# A nanobody against a helical patch on a bacterial ester cyclase

The target was a bacterial ester cyclase, or possibly one domain of it.

Target sequence: MGDVMDTSKAVIQRFNREVIENGDMAAFAELVAPDFVNHSAPPGVSPGPDGFAGFFTGMLHPALSDIRVHIHEQIEENGKVVTRKTIEATHTGAFFGQPASGKRIAIHAMDIVVVRDGKYAEHWSCADLYGALAQIRAA

The site was largely helical. It combined a nonpolar stretch (M25, A26, F28, A29, P49 and A53) with the charged R14, D24 and E30, and was bordered by a loop carrying V32 and P34. All structures and binding outcomes described here were computed, and none came from an assay.

The binder was a 115-residue nanobody, numbered sequentially rather than by an antibody scheme.

Starting design: EVQLVESGGGLVQAGESLRLSCAASGSSSSIKAAGWYRQPPGKQREGVAAISASGSTFYAESVKGRFAISKANAKNTVYLQMNSLRPEDTAVYYCKVRLESGTYWGQGTQVTVSS

The predicted pose of the binder on its target:
Amino acid sequence: MGDVMDTSKAVIQRFNREVIENGDMAAFAELVAPDFVNHSAPPGVSPGPDGFAGFFTGMLHPALSDIRVHIHEQIEENGKVVTRKTIEATHTGAFFGQPASGKRIAIHAMDIVVVRDGKYAEHWSCADLYGALAQIRAA
Amino acid sequence: EVQLVESGGGLVQAGESLRLSCAASGSSSSIKAAGWYRQPPGKQREGVAAISASGSTFYAESVKGRFAISKANAKNTVYLQMNSLRPEDTAVYYCKVRLESGTYWGQGTQVTVSS
């Protein structure tokens, strides 16, 4: 049980480094279960692996470059890992209706992940998009 | 030593098809995951398609419905079937393979689609 929870944190750290920071979709394919469910998928977006992959390939990585993820803490309870993090990036493409600004922004986020058999099985998230857009719009 | 070799690129007309191959040599371990990436002229490298060990596939929205990633277990080879090609698909295409020993990139193959 302890080894499974330690492994879960490591899987999540790999995902944040390889997929989020580096845009590595082969890592995505390795680390995300075929029956994965994103409970925080936006309306009209598939909650399965396709919708989750589409967020990275269709929105995040086209909009943001030089991504660094700063994990502040991870908390495990009842088979879930909560990660509190900041996604730091340069705004180099269209991002939620904002054309590229060239600004370095910080997106504060928390997520909850269930890792099963070494893969993402379930995911919840909340990110401070309003704060990110305020940074882009600031003089 | 693991080496990936991409092949099957070239010059084609819009609307035509190409099939890229990526053969892995020097390893007996199974493929954990693989993907195809492309770098259009003057742009950053972008992900195109990925396939898991179990065969689940993922595509960039710009190629969904036109491109198909697959693998041949017996040949340790990953393929990208590219149909209905458009000039904006012009790029150097790279394969990437995740093995137990690590992640490996191919050398790249040019695909040029003329209008």

Initially, the binder's CDR2 lay over the nonpolar stretch, CDR1 rested against E30, and CDR3 formed salt bridges with D24 and E30. Framework residue Y37 hydrogen-bonded to the target's D24 and nearby backbone. Each variant was built on the best design so far, and every replacement was in the binder.

## The helical face and its charged edge

The first variant combined A33->Y, S52->P, F58->E and R98->D. A33 had rested on the target's A26, A29 and E30, S52 on A29, and F58 on F28, A29, P49 and A53, while R98 paired with E30. This binder was predicted to be a weaker hit than the starting design. It had no reliable pose, perhaps because acids now faced both a nonpolar surface and another acid.

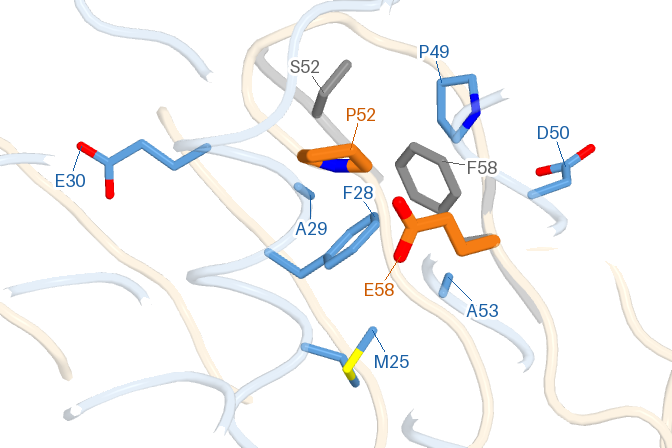
F58->E and S52->P laid onto the earlier pose near target F28, A29 and P49, with old side chains gray, new ones orange and target residues blue. Each close-up shows one of several predicted models, with close polar atoms joined by dashes; the discussion ignores those that don't recur across predictions.

Next came S28->T, A33->I, F58->Y and T103->S. Of the old residues, only A33 and F58 had steadily touched the target, both around A29. Judged against the starting design, the variant's predicted hold was looser. Its placement was uncertain. Isoleucine may have crowded the helix, although no replacement was isolated.

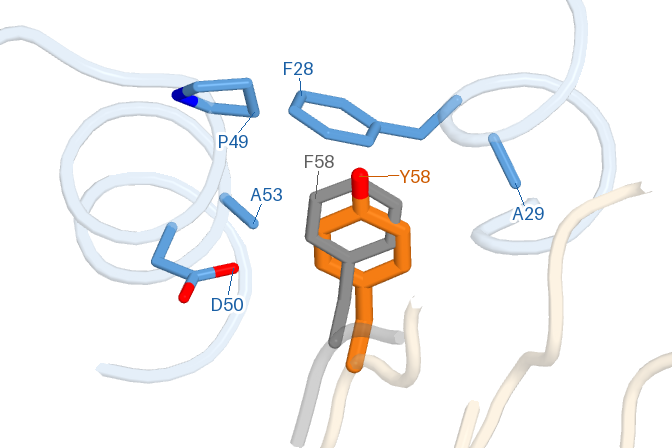
F58->Y beside target F28, A29, P49 and A53.

The third variant carried S28->T, S54->A, S56->M and R98->N. S28 had lacked steady contacts, S54 and S56 had grazed the target's P34, and R98 had paired with E30 while lying near R14. The complex was predicted to bind far more tightly than the starting one, and all four replacements were kept. M56 lay against P34 and P49, and N98 hydrogen-bonded to E30. Added nonpolar contact and less repulsion from R14 could both have helped.

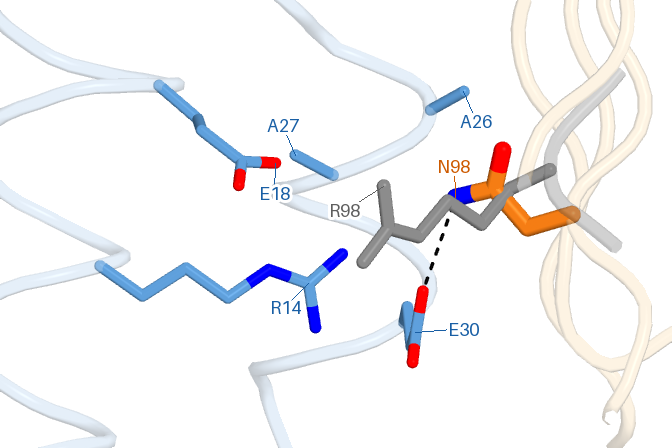
R98->N near target R14 and E30.

G35->P, A50->F, F58->L and N98->F followed. G35 had brushed the target's A26, A50 had lain on M25, F58 had covered the nonpolar stretch, and N98 had bonded to E30. With the best design so far as the baseline, these changes sharply lowered predicted affinity. No dependable pose emerged. Proline may have distorted the strand, or the phenylalanines may have lacked room.

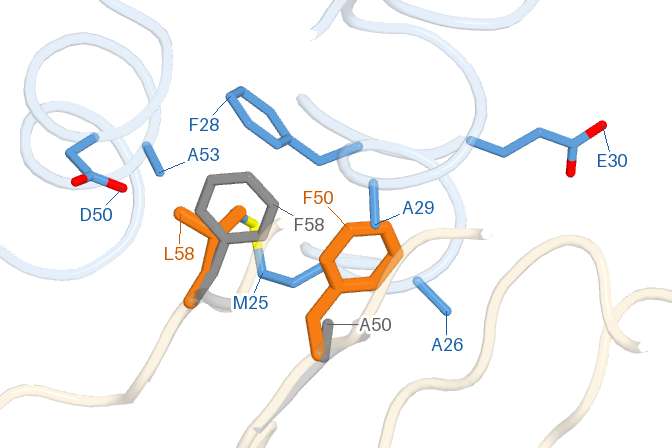
F58->L and A50->F laid onto the earlier pose near target M25, F28 and A29.

A33->Y was then paired with A54->S, altering alanines that lay against the target's A29 and E30 and at the edge of P34, respectively. The binder was predicted to be a much weaker hit than the best design so far, and could not be placed with confidence. Since the starting design had accommodated S54, a tyrosine wedged against the helix was the likelier cause.

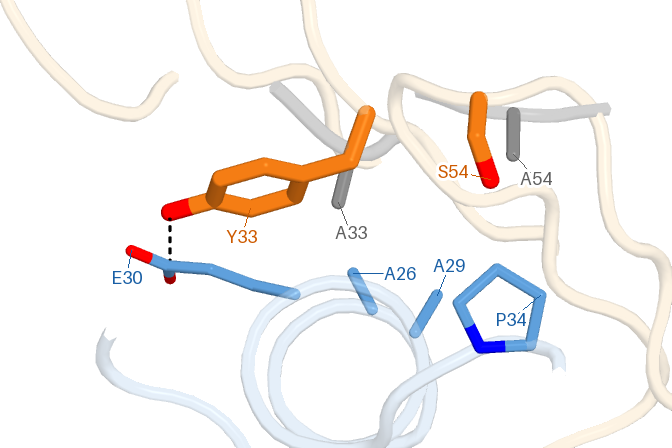
A33->Y and A54->S with target A29, E30 and P34.

K96->F and N98->Y replaced the binder's salt bridge to D24 and its hydrogen bond to E30 with aromatic side chains. Judged against the best design so far, the modelled hold was far looser. The pose was unresolved, plausibly because both target carboxylates had lost well-placed polar partners.

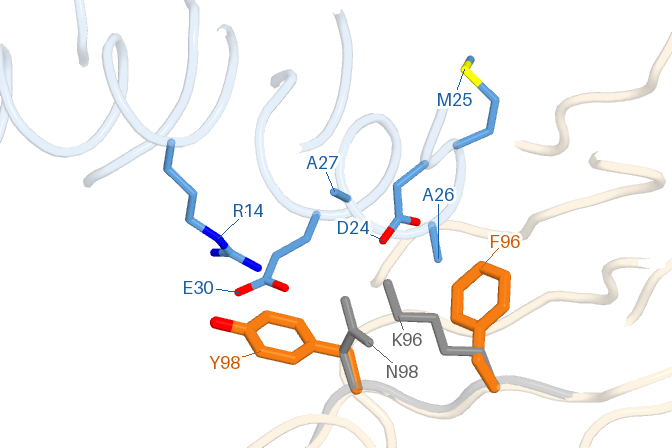
N98->Y and K96->F laid onto the earlier pose near target D24 and E30.

## CDR2 and the nonpolar surface around F28

I51->L and Y59->E changed residues that had only skimmed the target's A29 and T57, respectively. The complex was expected to bind far less tightly than that of the best design so far, and its geometry was uncertain. Such marginal contacts did not explain the result, though either residue may have supported the shape of CDR2.

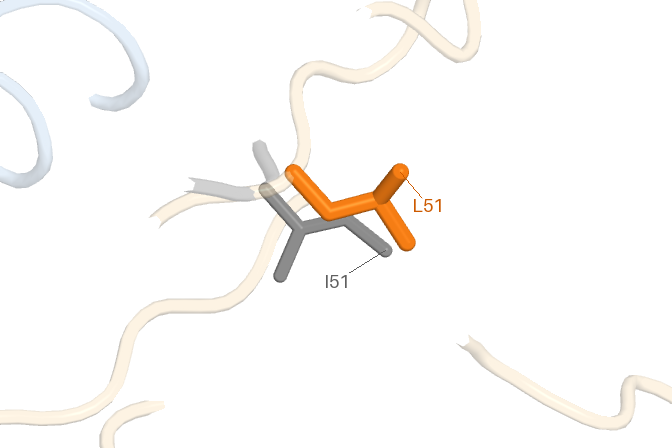
I51->L, with no target residue close enough to be drawn.

The next variant carried G55->D and F58->L. G55 had made no lasting contact, whereas F58 had lain across the target's F28, A29, P49 and A53. Relative to the best design so far, the pair raised predicted affinity, and both were carried forward. L58 sat on F28 and A29, and D55 remained free of steady contacts. Leucine may have fitted the helix more comfortably, or aspartate may have acted through the loop's conformation.

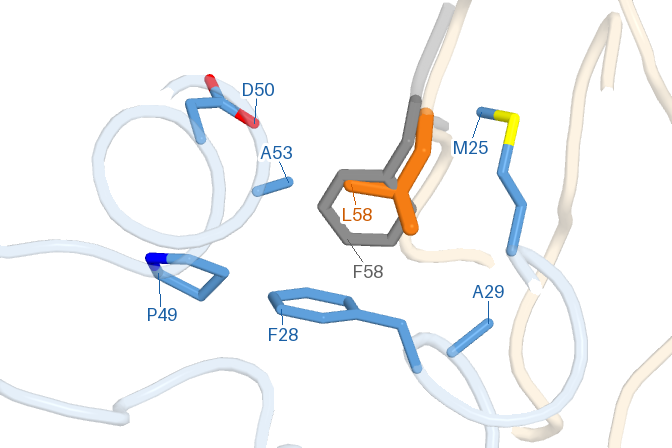
F58->L beside target F28, A29, P49 and A53.

G35->H, at a position grazing the target's A26, was combined with L58->F, which restored the ring over F28 and A29. This binder was computed to be a much weaker hit than the best design so far. No trustworthy pose was found. Earlier designs had accommodated F58, so suspicion fell mainly on histidine occupying a space suited to glycine.

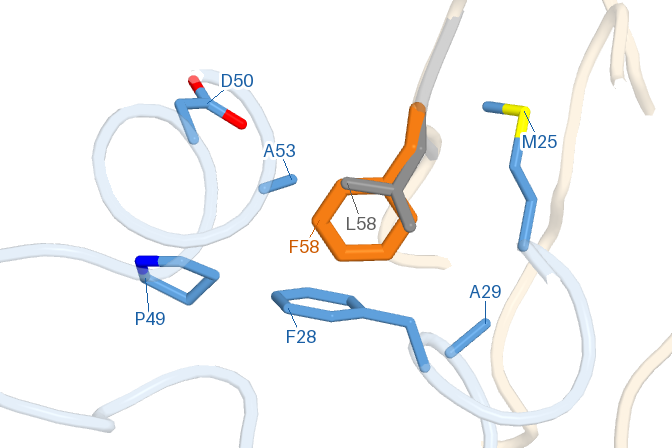
L58->F laid onto the earlier pose near target F28, A29 and A53.

A50->L, I51->V, L58->Y and N98->S altered the binder's contacts with M25, the fringe of A29, the F28 surface and E30, respectively. Against the best design so far, the variant's predicted hold was far looser, and its orientation was unclear. Extra bulk at 50 and 58 may have held the surfaces apart, while serine may have been too short to reach E30.

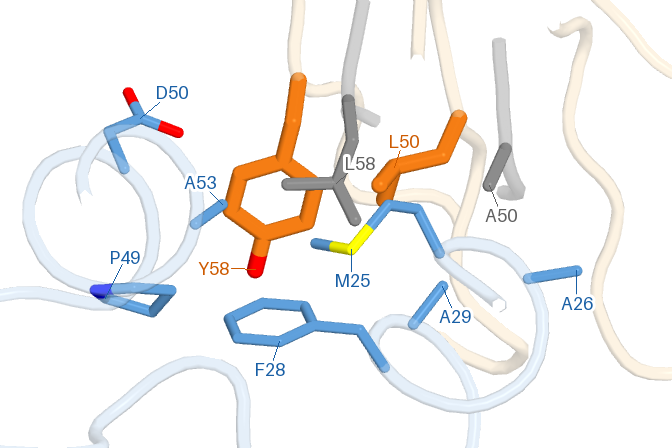
L58->Y and A50->L near target M25, F28 and A29.

## The P34 loop and the adjoining helix

M56->Y was introduced with L99->F. M56 had rested on the target's A29, P34 and P49, while L99 had no consistent partner. The complex was predicted to bind more tightly than that of the best design so far, and both replacements were retained. Y56 kept methionine's contacts, added V32, and hydrogen-bonded to the backbone of A29 and V32. The binder's A54 also settled against P34. F99 made no steady contact, so tyrosine, with a ring to pack against proline and a hydroxyl to reach the backbone, was the more probable source of the gain.

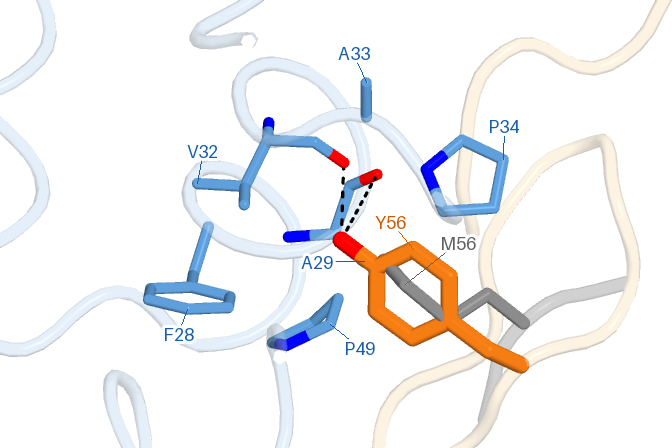
M56->Y among target A29, V32, P34 and P49.

Y56->V and L58->V shortened both the residue bonded to the target's backbone and the leucine now resting on F28, A29 and A53. With the best design so far as the baseline, predicted affinity fell steeply. V56 reached only P34, V58 exchanged A29 for M25, and A54 lost its packing on P34. Valine appeared too short to span this surface, and its side chain could not form hydrogen bonds.

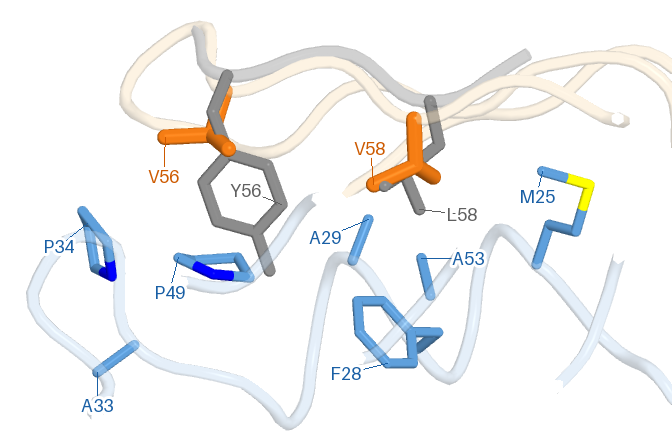
Y56->V and L58->V near target M25, F28, P34 and A53.

Y56->M and N98->R returned earlier residues to the positions that had hydrogen-bonded to the target's backbone and to E30. The binder was predicted to be a far weaker hit than the best design so far. M56 still touched A29, P34 and P49, but the backbone bonds, the V32 contact and the packing of A54 disappeared. R98 regained its salt bridge with E30, again close to R14. That bridge apparently could not offset the nearby like charge and the lost tyrosine.

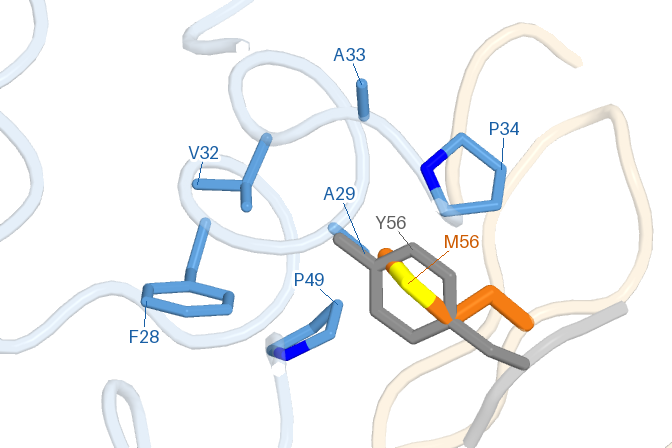
Y56->M beside target A29, V32, P34 and P49.

L58->Q and N98->K changed the leucine on the target's F28, A29 and A53 and the asparagine at E30. Judged against the best design so far, the computed hold was much looser, with no convincing pose. Glutamine probably suited the nonpolar surface poorly, and lysine would have brought positive charge back toward R14.

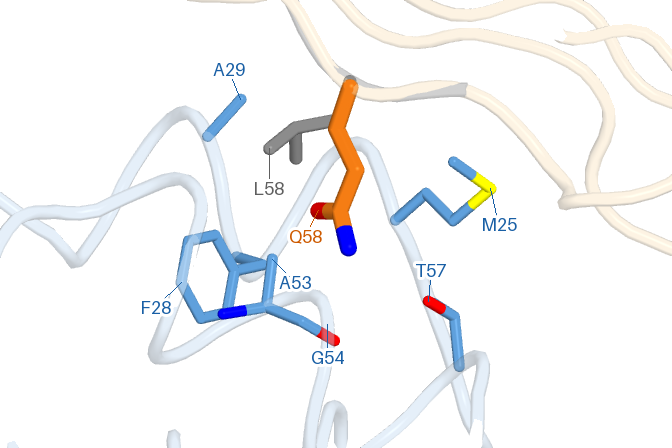
L58->Q laid onto the earlier pose near target F28, A29 and A53.

A34->Y enlarged a residue that had just brushed the target's A26, and L58->R placed a charge over F28, A29 and A53. The complex was predicted to bind far less tightly than that of the best design so far. Its arrangement remained uncertain. Tyrosine may have disturbed the binder's own packing, and burying arginine was likely to be costly.

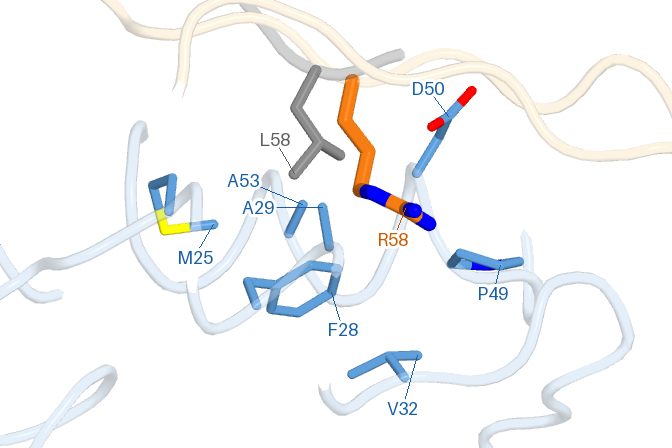
L58->R near target F28, A29 and A53.

## The backbone contacts and the acids D24 and E30

Y56->R and N98->R put arginines where the binder had hydrogen-bonded to the A29 and V32 backbone and to E30. Compared with the best design so far, they greatly lowered expected affinity, and no pose was well supported. Arginine can donate hydrogen bonds, but it probably lacked tyrosine's fit between the prolines, while R98 would again have approached R14.

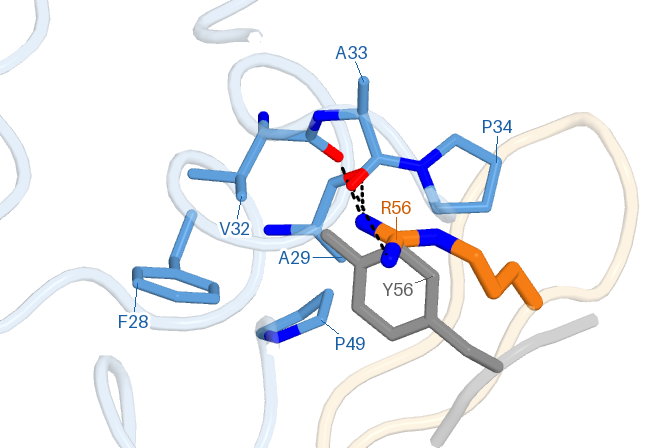
Y56->R among target A29, V32, P34 and P49.

Y56->F removed the hydroxyl from the residue bonded to the target's backbone, and K96->N removed the charge paired with D24. This binder was predicted to be a much weaker hit than the best design so far, and could not be reliably positioned. Polar anchors on opposite sides of the site had probably been lost together, so their separate importance was unknown.

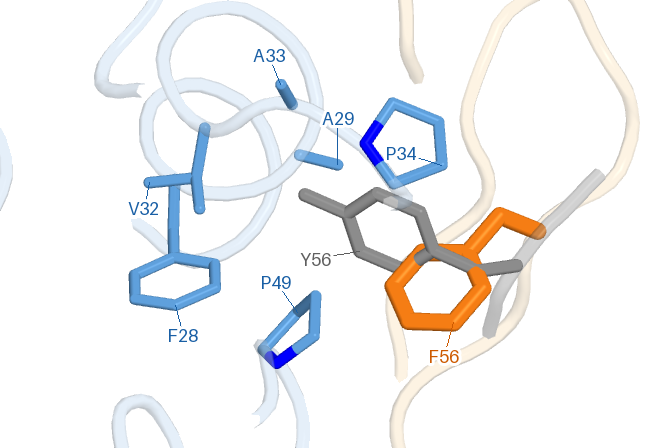
Y56->F beside target A29, V32, P34 and P49.

L58->M, Y59->R, K96->E and N98->Y were also combined. L58 had covered the target's F28, A29 and A53, Y59 had grazed M25, and K96 and N98 had engaged D24 and E30. Judged against the best design so far, the predicted hold was far looser. The pose was undetermined, with repulsion between E96 and the target's D24 one plausible cause.

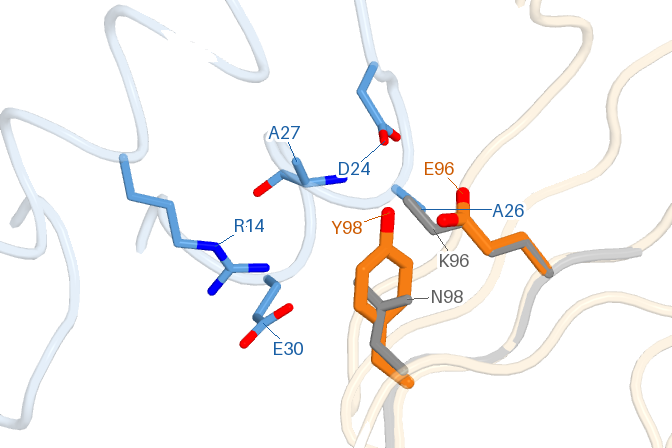
N98->Y and K96->E laid onto the earlier pose near target D24 and E30.

## The interface as a whole

The best design overall was the variant that introduced Y56 and F99. It differed from the start by S28->T, S54->A, G55->D, S56->Y, F58->L, R98->N and L99->F. It was predicted to bind far better, with a confidently modelled interface.

Final design: EVQLVESGGGLVQAGESLRLSCAASGSTSSIKAAGWYRQPPGKQREGVAAISAADYTLYAESVKGRFAISKANAKNTVYLQMNSLRPEDTAVYYCKVNFESGTYWGQGTQVTVSS

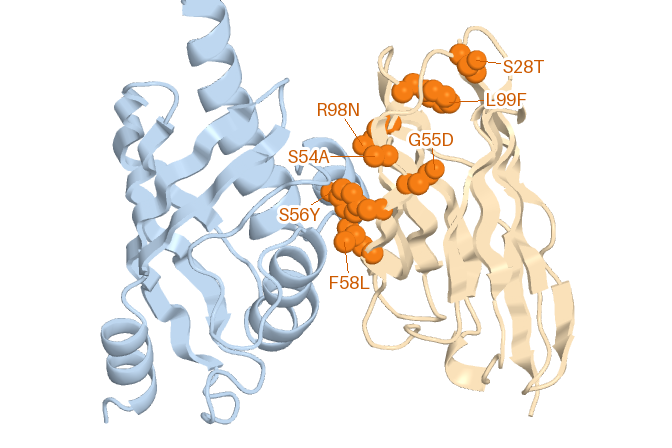
The whole final complex, with the target pale blue, the binder pale orange and side chains that differ from the start as orange spheres.

The predictions favored a nonpolar center with polar anchors around it, although replacements always came in groups and individual preferences remained inferences. In CDR2, they favored tyrosine at 56, lying against the target's P34 and P49 and bonding to the A29 and V32 backbone, and leucine at 58, covering F28, A29 and A53. Small binder residues at 33, 50, 52 and 54 allowed a close approach. At the charged edge, the binder's K96 and Y37 engaged D24, while K32 and a neutral hydrogen-bond donor, N98, engaged E30.

The predictions argued against added bulk at binder positions 33 to 35 and 50, polar or charged side chains at 58, and loss of the tyrosine at 56 or the lysine at 96. They also disfavored aromatic or positive residues at 98, where a salt bridge to the target's E30 came with proximity to R14.